A tryptophan set in a β-strand is the landmark of this site, a surface of aromatic and aliphatic side chains bordered by charged ones. It belongs to the target, the inhibitor I9 domain of the subtilisin-like protease CPC735_012930 from Coccidioides posadasii.

Target sequence: SYIVVMKDGTSSSDLKSHMNWAANVHHGNLAKQGPSRSIGFQFSFDIGGWRGYSGKFDNDTLNAIVNNAHVKYVEPDRM

Starting antibody Fv: VH: QVQLVQSGAEVKKPGASVKVSCKAFGYIPRILIIHWVRQAPGQGLEWVGWIGIEKGKTNYAQKFQGRVTMTRDTSISTAYMELSRLRSDDTAVYYCARLSIALLSFNIWGQGTMVTVSS VL: DIQMTQSPSSVSASVGDRVTIACRASESIGNNLNWYQQRPGKAPQLLIYAASDLQSGVPSRFSGSGSGTDFTLTINSLQPEDFATYYCQQDDFQIATFGGGTKLEIK

Co-folded model of the target and the binder:
């Protein structure tokens, strides 16, 4: 799983718009790679002054997310 | 590979305060949310609150509002919990735990700090 | 505030037995329900998250089920090392609430 952290000041509506964009990227990548590559969102969060979401993404989708202008950073959630 | 190490046991008198530390070691995520959970002898787990290390935001259980203060030192990845106006029923082991955002669960716990409030 | 109720408060069982522990939330929590194991003198350890997902390293004899308000932890072939107290817990990113615990004793 990966955690996507939005830049400071991202509103809840901006987060929703970004996640819709990410879903469309993910859906388009699925069409290129077939149904066995289906990976998606787990949930969104707003905690400790941080706003973002978690999910499982293929590499192409993850690269698009990492390069998105509203994304501060992406990291794997590890122990 | 995050590890949480807590300060040592404390013995306090009623009316005093205690401050327990919880230091994170190893791979430390950029979002580090530390929950505090206590356990009186022979009793269950009771949530006290949480603190976010980088931004210092807190949320306390209503039972502890006005008596608990959580702080941190970002330079050493350490959380602190201070409980004031101690009474005998505050005797407990105090645990810190890291919230995994992806799992929405406490996947890493400190070893616990025994706080004894003796009359 | 959400209240978590566990039953039974204690259970005694033999090695090899199947043990079931129940947890009930005062209102629907979806699948946001975790189970922890606490061995005597030790800190709790995560067993199951999201109601049914096993934490890495947890033996497959442990399973979780349920959604909404009613949840179950099952141990299908009880082992001596399973002597512990088990807690359910919910977290909504703001508040965490634990059940009262279930002490499991092995004969």
């Amino acid at each position: 799983s990966y955690i996507v952290v939005m830049k400071d000041g991202t509103s809840s509506s901006d987060l929703k718009s970004h996640m819709n964009w990410a879903a469309n990227v993910h859906h388009g990548n699925l069409a290129k790679q077939g149904p066995s590559r289906s990976i998606g969102f787990q949930f969104s969060f707003d905690i400790g002054g941080w706003r973002g979401y978690s999910g499982k993404f293929d590499n192409d989708t993850l690269n698009a997310i990492v390069n998105n202008a509203h994304v501060k950073y992406v990291e794997p959630d590890r122990m | 590979q995050v590890q949480l190490v807590q300060s040592g046991a404390e013995v306090k008198k009623p009316g005093a305060s205690v401050k327990v530390s919880c230091k994170a070691f190893g791979y430390i995520p950029r979002i580090l949310i530390i929950h505090w959970v206590r356990q009186a002898p022979g009793q269950g787990l009771e949530w006290v609150g949480w603190i976010g290390i980088e931004k210092g935001k807190t949320n306390y259980a209503q039972k502890f509002q006005g008596r608990v203060t959580m702080t941190r030192d970002t330079s050493i990845s350490t959380a602190y919990m201070e409980l004031s106006r101690l009474r005998s029923d505050d005797t407990a082991v105090y645990y810190c735990a890291r919230l995994s955002i992806a799992l929405l669960s406490f996947n890493i716990w400190g070893q616990g700090t025994m706080v004894t409030v003796s009359s | 505030d959400i209240q978590m109720t566990q039953s039974p408060s204690s259970v005694s069982a033999s090695v090899g037995d199947r043990v079931t522990i129940a947890c009930r939330a005062s209102e629907s929590i979806g699948n946001n329900l975790n189970w922890y194991q606490q061995r005597p003198g030790k800190a709790p350890q995560l067993l199951i998250y999201a109601a049914s997902d096993l934490q890495s390293g947890v033996p497959s004899r442990f399973s979780g089920s349920g959604s909404g308000t009613d949840f179950t932890l099952t141990i299908n072939s009880l082992q001596p090392e399973d002597f512990a107290t088990y807690y359910c817990q919910q977290d909504d990113f703001q508040i965490a609430t634990f059940g009262g615990g279930t002490k499991l004793e092995i004969k």

Every structure here is a computed model, and every effect on binding is predicted from those models rather than measured. Numbering runs sequentially along each chain. Binder residues are marked heavy or light, and all others belong to the target. Each design is built on and compared with the template, the best design so far.

## Design 1

Problem: With heavy Arg30Tyr, is binding to the target tightened or loosened?

Solution: Seemingly neither, according to the prediction. In CDR-H1, the arginine rests against Tyr73. Tyrosine keeps that contact, reaches Val5, Trp50 and Lys72, and hydrogen-bonds to Lys72 and Glu75. Light-chain contacts with Asp46 and Ile47 disappear, perhaps cancelling the gain. The template stays.

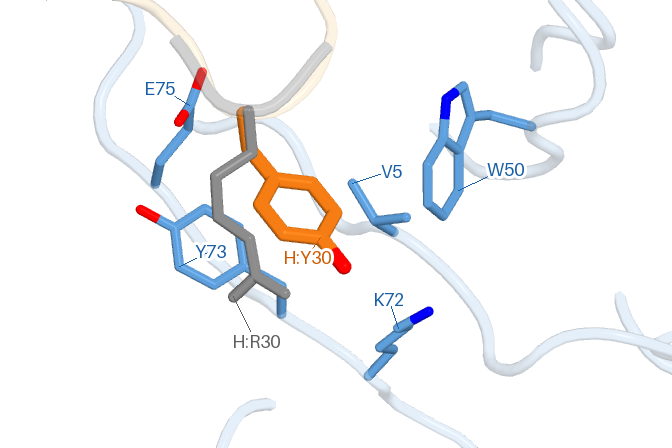
Heavy Arg30Tyr, with the old side chain gray, the new one orange, and target Val5, Trp50, Lys72, Tyr73 and Glu75 blue. Each close-up shows one of several predicted models, with close polar atoms joined by dashes; some don't hold up in repeat predictions, and the text doesn't count them.

## Design 2

Problem: Say what heavy Ile31Lys, heavy Ala102Val and light Phe93Leu do to affinity.

Solution: They lower predicted affinity sharply and are dropped. In the template, the isoleucine lies against Val5, Phe45 and Trp50, the alanine against Asp77, and the phenylalanine against Phe43, Phe45 and Ile47. The variant cannot be placed reliably on the target. Putting a charged lysine among hydrophobic residues is a plausible cause, though not an isolated one.

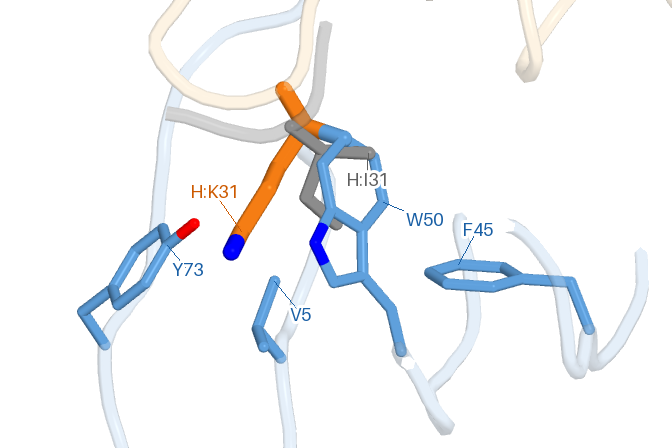
Heavy Ile31Lys with target Val5, Phe45, Trp50 and Tyr73.

## Design 3

Problem: True or false: a variant with heavy Ile31Leu, Glu54Gln and Ala102Ser would outperform the template.

Solution: True, by a wide predicted margin. Leucine gives up Val5, keeps Phe45 and Trp50, and bonds to Glu75 through its backbone, as heavy Arg30 now does too. Glutamine meets Trp50 as glutamate did, without the charge. Serine, in CDR-H3, adds backbone and side-chain hydrogen bonds to Asp77. Any of these could contribute, and all three mutations enter the template.

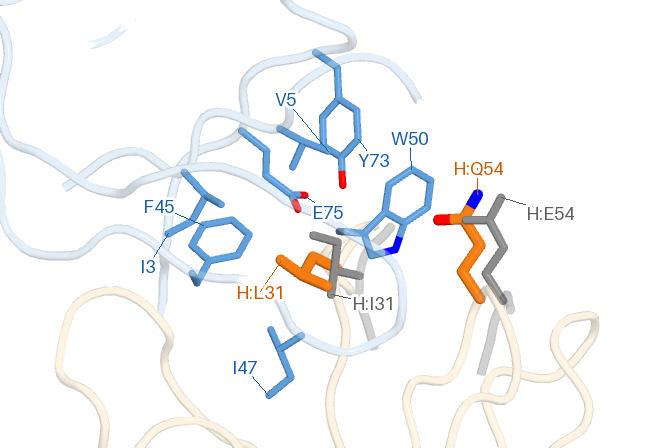
Heavy Ile31Leu and Glu54Gln with target Val5, Phe45, Trp50 and Glu75.

## Design 4

Problem: Consider heavy Ser102Ala with heavy Leu104Arg. Worth it?

Solution: Probably not; binding is predicted to fall. Alanine keeps the backbone bond to Asp77 but has no hydroxyl to offer. Arginine lies against Phe43 as leucine did, while light Phe93 loses touch with that ring. The effects cannot be separated here, and neither mutation is kept.

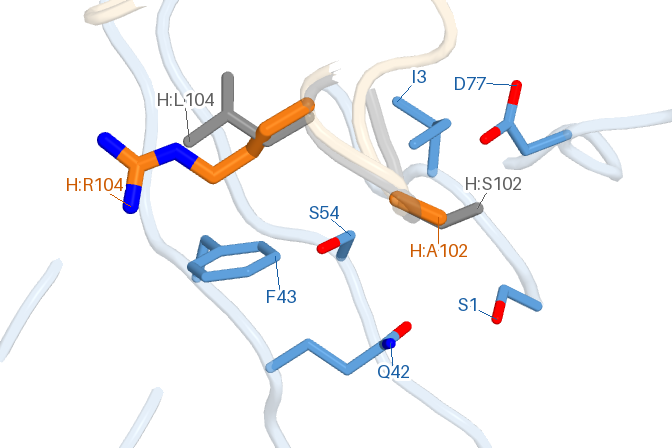
Heavy Ser102Ala and Leu104Arg with target Phe43 and Asp77.

## Design 5

Problem: Indicate whether heavy Leu31Ile with heavy Ser102Val raises, lowers or preserves binding.

Solution: It lowers predicted binding greatly. Isoleucine holds only Trp50, losing Phe45 and Glu75. Valine touches Ser1, Ile3 and Asp77 but makes none of serine's hydrogen bonds. Both new side chains branch next to the backbone, which may hinder the seating of their loops. The template stands.

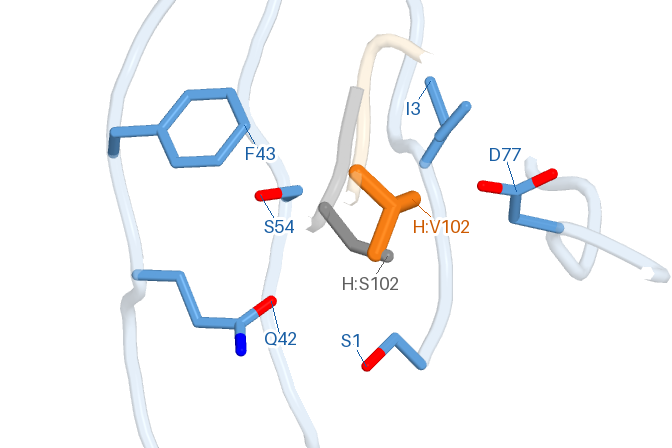
Heavy Ser102Val with target Ser1, Ile3 and Asp77.

## Design 6

Problem: Do heavy Leu31Ile and Ser102Ala improve complementarity at the interface?

Solution: No, modelled binding is far worse. Isoleucine again retains only Trp50, and alanine's backbone bonds to Ser54 instead of Asp77. The salt bridge from heavy Lys55 to Asp8 also breaks. This rejected variant differs from the start only by heavy Glu54Gln, so that mutation alone seems unable to explain design 3.

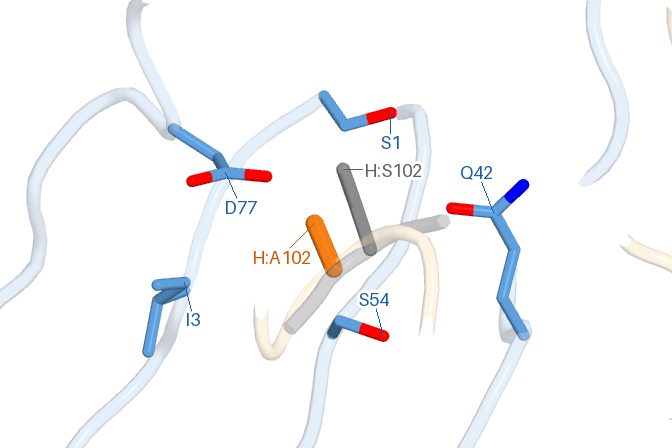
Heavy Ser102Ala with target Ser54 and Asp77.

## Design 7

Problem: With heavy Ile53Met, heavy Ser102Ala and light Gln55Ala, is binding tightened or loosened?

Solution: Loosened, by the look of the model. Heavy position 53 has no lasting contact before or after, light position 55 loses a faint brush with Met79, and the serine's side-chain bond to Asp77 goes. These small changes identify no single cause. The template is unchanged.

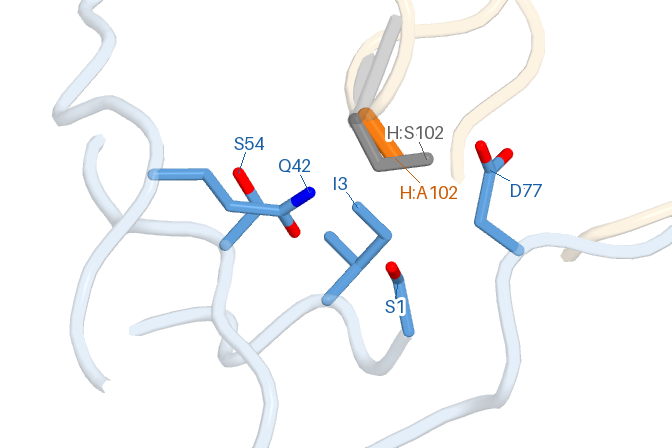
Heavy Ser102Ala with target Ser1, Ile3 and Asp77.

## Design 8

Problem: Say what heavy Leu104Arg and light Phe93Leu do to affinity.

Solution: They raise predicted affinity slightly. Arginine keeps the contact with Phe43, and its long side chain and flat charged tip can suit an aromatic ring. In CDR-L3, leucine touches only Phe45, where phenylalanine also reached Phe43 and Ile47. The contacts do not explain the small gain, but both mutations are carried forward.

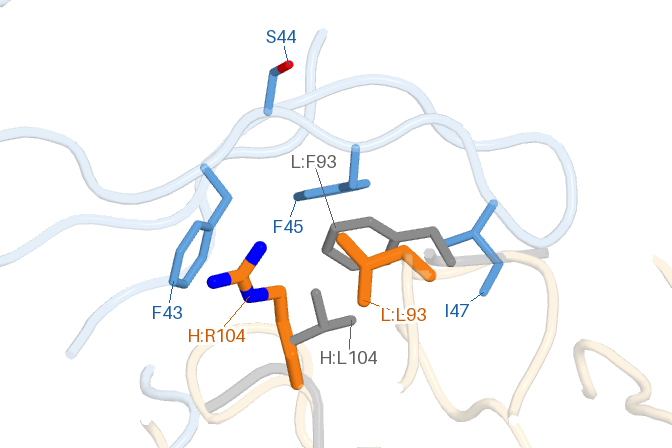
Light Phe93Leu and heavy Leu104Arg with target Phe43, Phe45 and Ile47.

## Design 9

Problem: True or false: the light Tyr49Asp variant would outperform the template.

Solution: False, it is predicted to underperform badly. Neither side chain at this framework position holds the target steadily. Yet heavy Leu31 loses its bond to Glu75, heavy Lys55 its bridge to Asp8, and light Leu93 its contact with Phe45. The tyrosine, which stays, may support the binding loops indirectly.

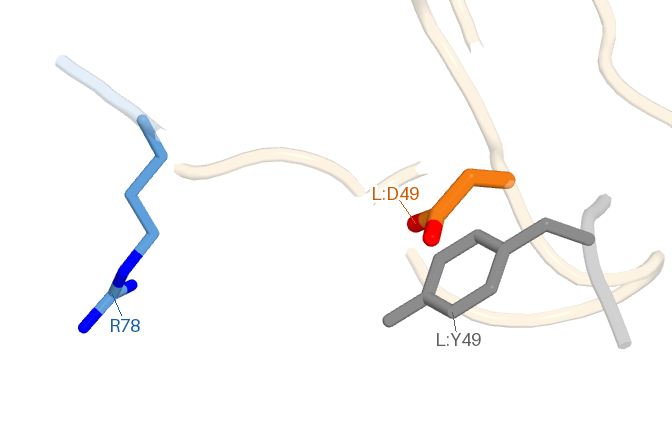
Light Tyr49Asp with target Arg78.

## Design 10

Problem: Consider light Gln94Lys for the binder. Worth it?

Solution: Not for binding; no real change is expected. Glutamine hydrogen-bonds to the backbone of Asp46, whereas lysine finds no stable partner. That bond apparently contributes little. The template keeps glutamine.

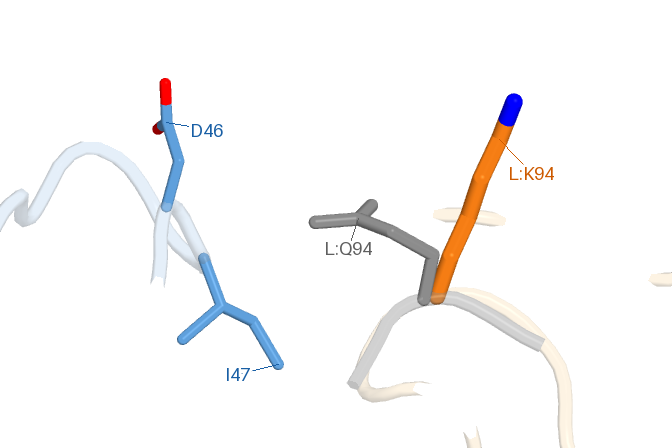
Light Gln94Lys with target Asp46 and Ile47.

## Design 11

Problem: Indicate whether heavy Leu31Ile, Ser102Ala and Arg104Leu together raise, lower or preserve binding.

Solution: They lower computed binding greatly. Isoleucine trades Ile3 for Val5 and loses the backbone bonds to Tyr73 and Glu75. Alanine drops the side-chain bond to Asp77, while the new leucine still meets Phe43. Poorer seating of CDR-H1 is one possible reason. None is adopted.

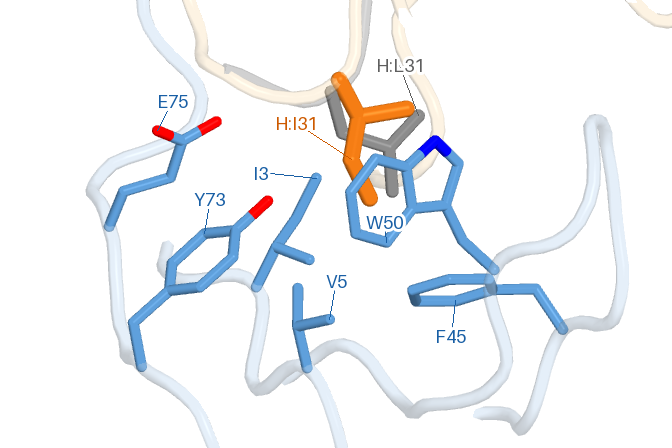
Heavy Leu31Ile with target Ile3, Val5, Phe45, Trp50, Tyr73 and Glu75.

## Design 12

Problem: Does heavy Ser102Ala alone improve complementarity?

Solution: No, predicted binding is about the same, and serine stays. Alanine loses the hydroxyl bond but keeps its packing and backbone bond with Asp77. The hydroxyl therefore looks dispensable, which shifts suspicion to the accompanying mutations in designs 4, 6, 7 and 11.

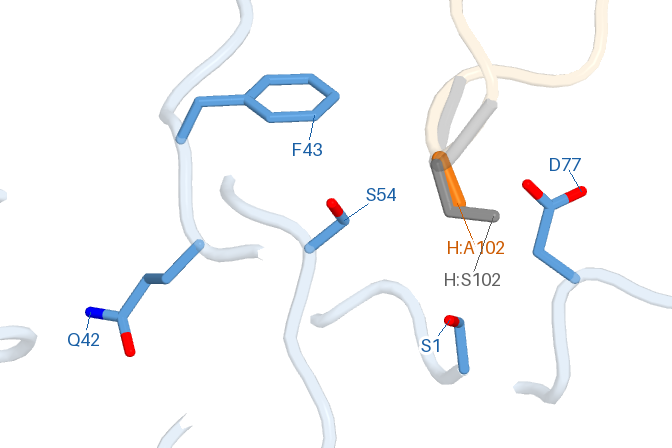
Heavy Ser102Ala with target Gln42, Phe43, Ser54 and Asp77.

## Design 13

Problem: With heavy Arg104Ser and light Gln94Leu, is binding tightened or loosened?

Solution: Greatly loosened, going by the prediction. Serine only grazes Phe43, where arginine lay against it, and leucine cannot make glutamine's bond to Asp46. Since design 10 loses that bond harmlessly, the missing Phe43 packing is the likelier cause, though leucine may carry its own cost. Both are discarded.

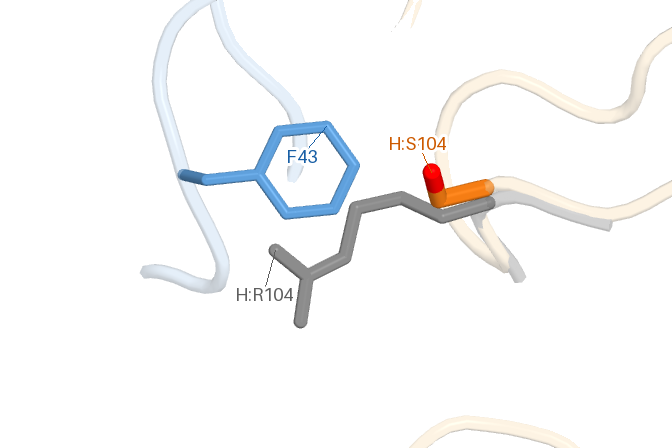
Heavy Arg104Ser with target Phe43.

## Design 14

Problem: Say what light Gln55Glu does to affinity.

Solution: It raises predicted affinity. The CDR-L2 glutamine has no steady partner, but glutamate, similar in shape and negatively charged, forms a salt bridge with Arg78. Heavy Tyr27 and heavy Arg98 also gain bonds to the backbones of Pro76 and Asp77, respectively. The charge pair probably helps secure this end of the target, and the mutation joins the template.

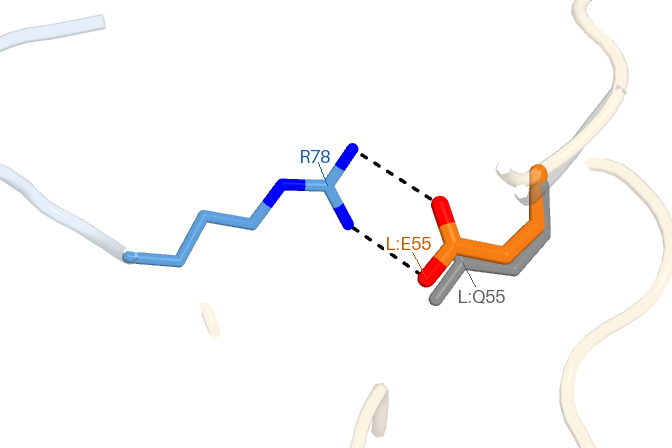
Light Gln55Glu with target Arg78.

## Design 15

Problem: True or false: a variant with heavy Arg30Glu, Gln54Trp and Arg98His would outperform the template.

Solution: False, it is predicted to fall far short, with no dependable binding geometry. In the template, heavy Arg30 meets Tyr73 and Glu75, heavy Gln54 meets Trp50, and heavy Arg98 pairs with Asp77. Removing positive charge near those acids could hurt, as could added bulk beside Trp50. The template holds.

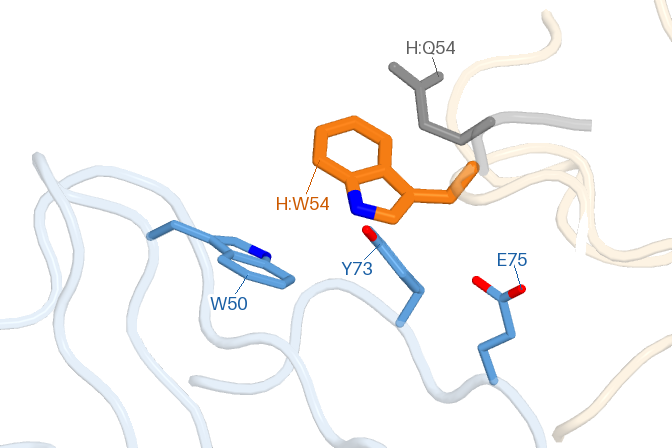
Heavy Gln54Trp with target Trp50, Tyr73 and Glu75, the old binder overlaid on the new pose.

## Design 16

Problem: Consider heavy Leu31Ile and Ser102Ala on the current template. Worth it?

Solution: Probably not; a fall in binding is expected. Isoleucine keeps Phe45 and Trp50 and adds Val5, but loses the backbone bond to Tyr73. Alanine touches Asp77 without hydrogen bonding. Given design 12, the isoleucine is the likelier culprit, suggesting that shape matters here as well as hydrophobicity. Neither is kept.

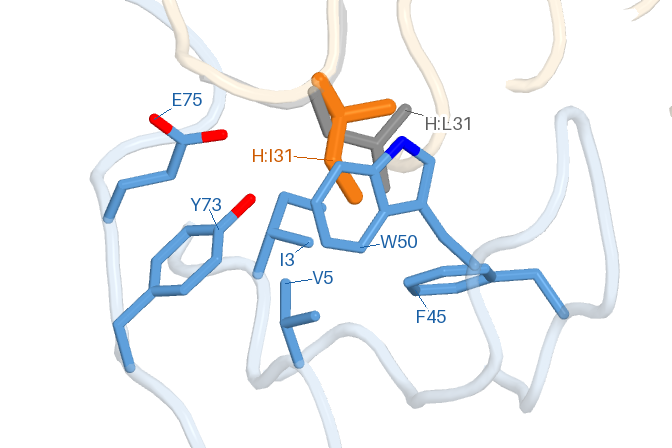
Heavy Leu31Ile with target Val5, Phe45, Trp50 and Tyr73.

## Design 17

Problem: Indicate whether light Glu55Asp raises, lowers or preserves binding.

Solution: It roughly preserves predicted binding. The shorter acid still forms the salt bridge with Arg78, so charge seems to matter more than length. Glutamate remains in the template.

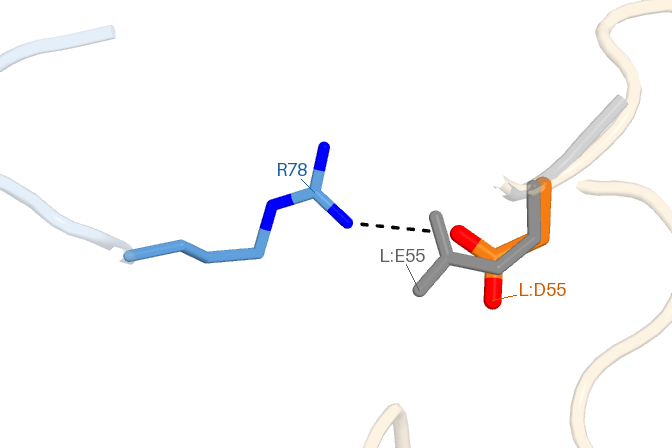
Light Glu55Asp with target Arg78.

## Design 18

Problem: Do heavy Lys55Val, Lys57His and Arg104Ile improve complementarity?

Solution: No, predicted binding worsens steeply, and the model settles on no trustworthy arrangement. In the template, heavy Lys55 pairs with Asp8, bonds to the Gly49 backbone and lies along Trp50. Heavy Lys57 touches Gly48, and heavy Arg104 touches Phe43. Valine cannot replace lysine's polar contacts, although the blame may be shared. All three are rejected.

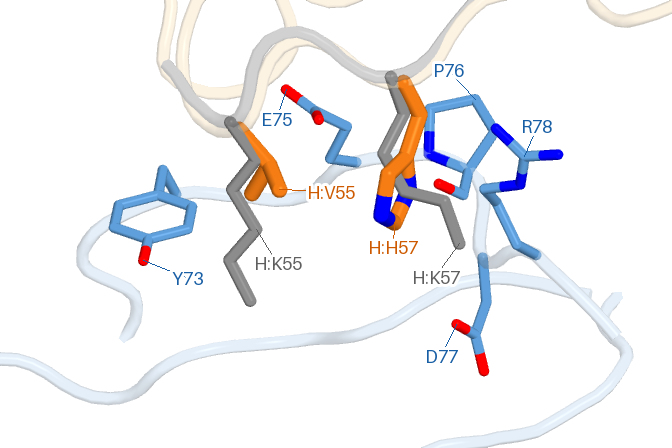
Heavy Lys55Val and Lys57His with target Tyr73, Glu75, Asp77 and Arg78, the old binder overlaid on the new pose.

## Design 19

Problem: With heavy Ser102Asn, is binding tightened or loosened?

Solution: Much loosened, by the look of the prediction. Serine sits against Asp77 and hydrogen-bonds to it, whereas asparagine yields no convincing complex. With alanine tolerated and both valine-containing variants faring poorly, limited room is a reasonable inference. Serine stays.

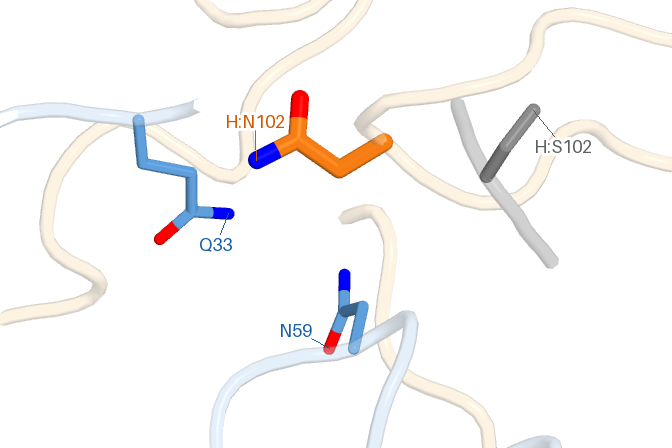
Heavy Ser102Asn with target Gln33 and Asn59, the old binder overlaid on the new pose.

## What the target wants

Design 14 is the best overall and is predicted to bind far better than the start. It carries heavy Ile31Leu, Glu54Gln, Ala102Ser and Leu104Arg, with light Gln55Glu and Phe93Leu.

Final sequence: VH: QVQLVQSGAEVKKPGASVKVSCKAFGYIPRLLIIHWVRQAPGQGLEWVGWIGIQKGKTNYAQKFQGRVTMTRDTSISTAYMELSRLRSDDTAVYYCARLSISLRSFNIWGQGTMVTVSS VL: DIQMTQSPSSVSASVGDRVTIACRASESIGNNLNWYQQRPGKAPQLLIYAASDLESGVPSRFSGSGSGTDFTLTINSLQPEDFATYYCQQDDLQIATFGGGTKLEIK

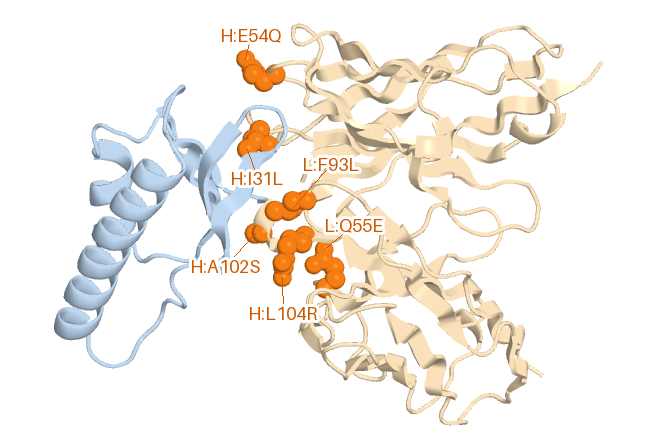
The final complex, with the target pale blue, the binder pale orange and side chains that differ from the start as orange spheres.

On the hydrophobic strands, the predictions favor leucine over isoleucine at heavy 31, against Phe45 and Trp50. They also favor a side chain at heavy 104 long enough to cover Phe43, such as arginine or leucine, with light Leu93 packing nearby.

At the charged edges, they favor a small residue, serine or alanine, at heavy 102 beside Asp77, and an acid at light 55 facing Arg78. The salt bridges from heavy Arg98 to Asp77 and heavy Lys55 to Asp8 look worth keeping, though neither residue is mutated alone. Heavy 30 tolerates tyrosine and light 94 tolerates lysine, without predicted gain.

The predictions argue against larger residues at heavy 102 and aspartate in place of light Tyr49. On the weaker evidence of combined mutations, they also disfavor lysine at heavy 31 and serine at heavy 104.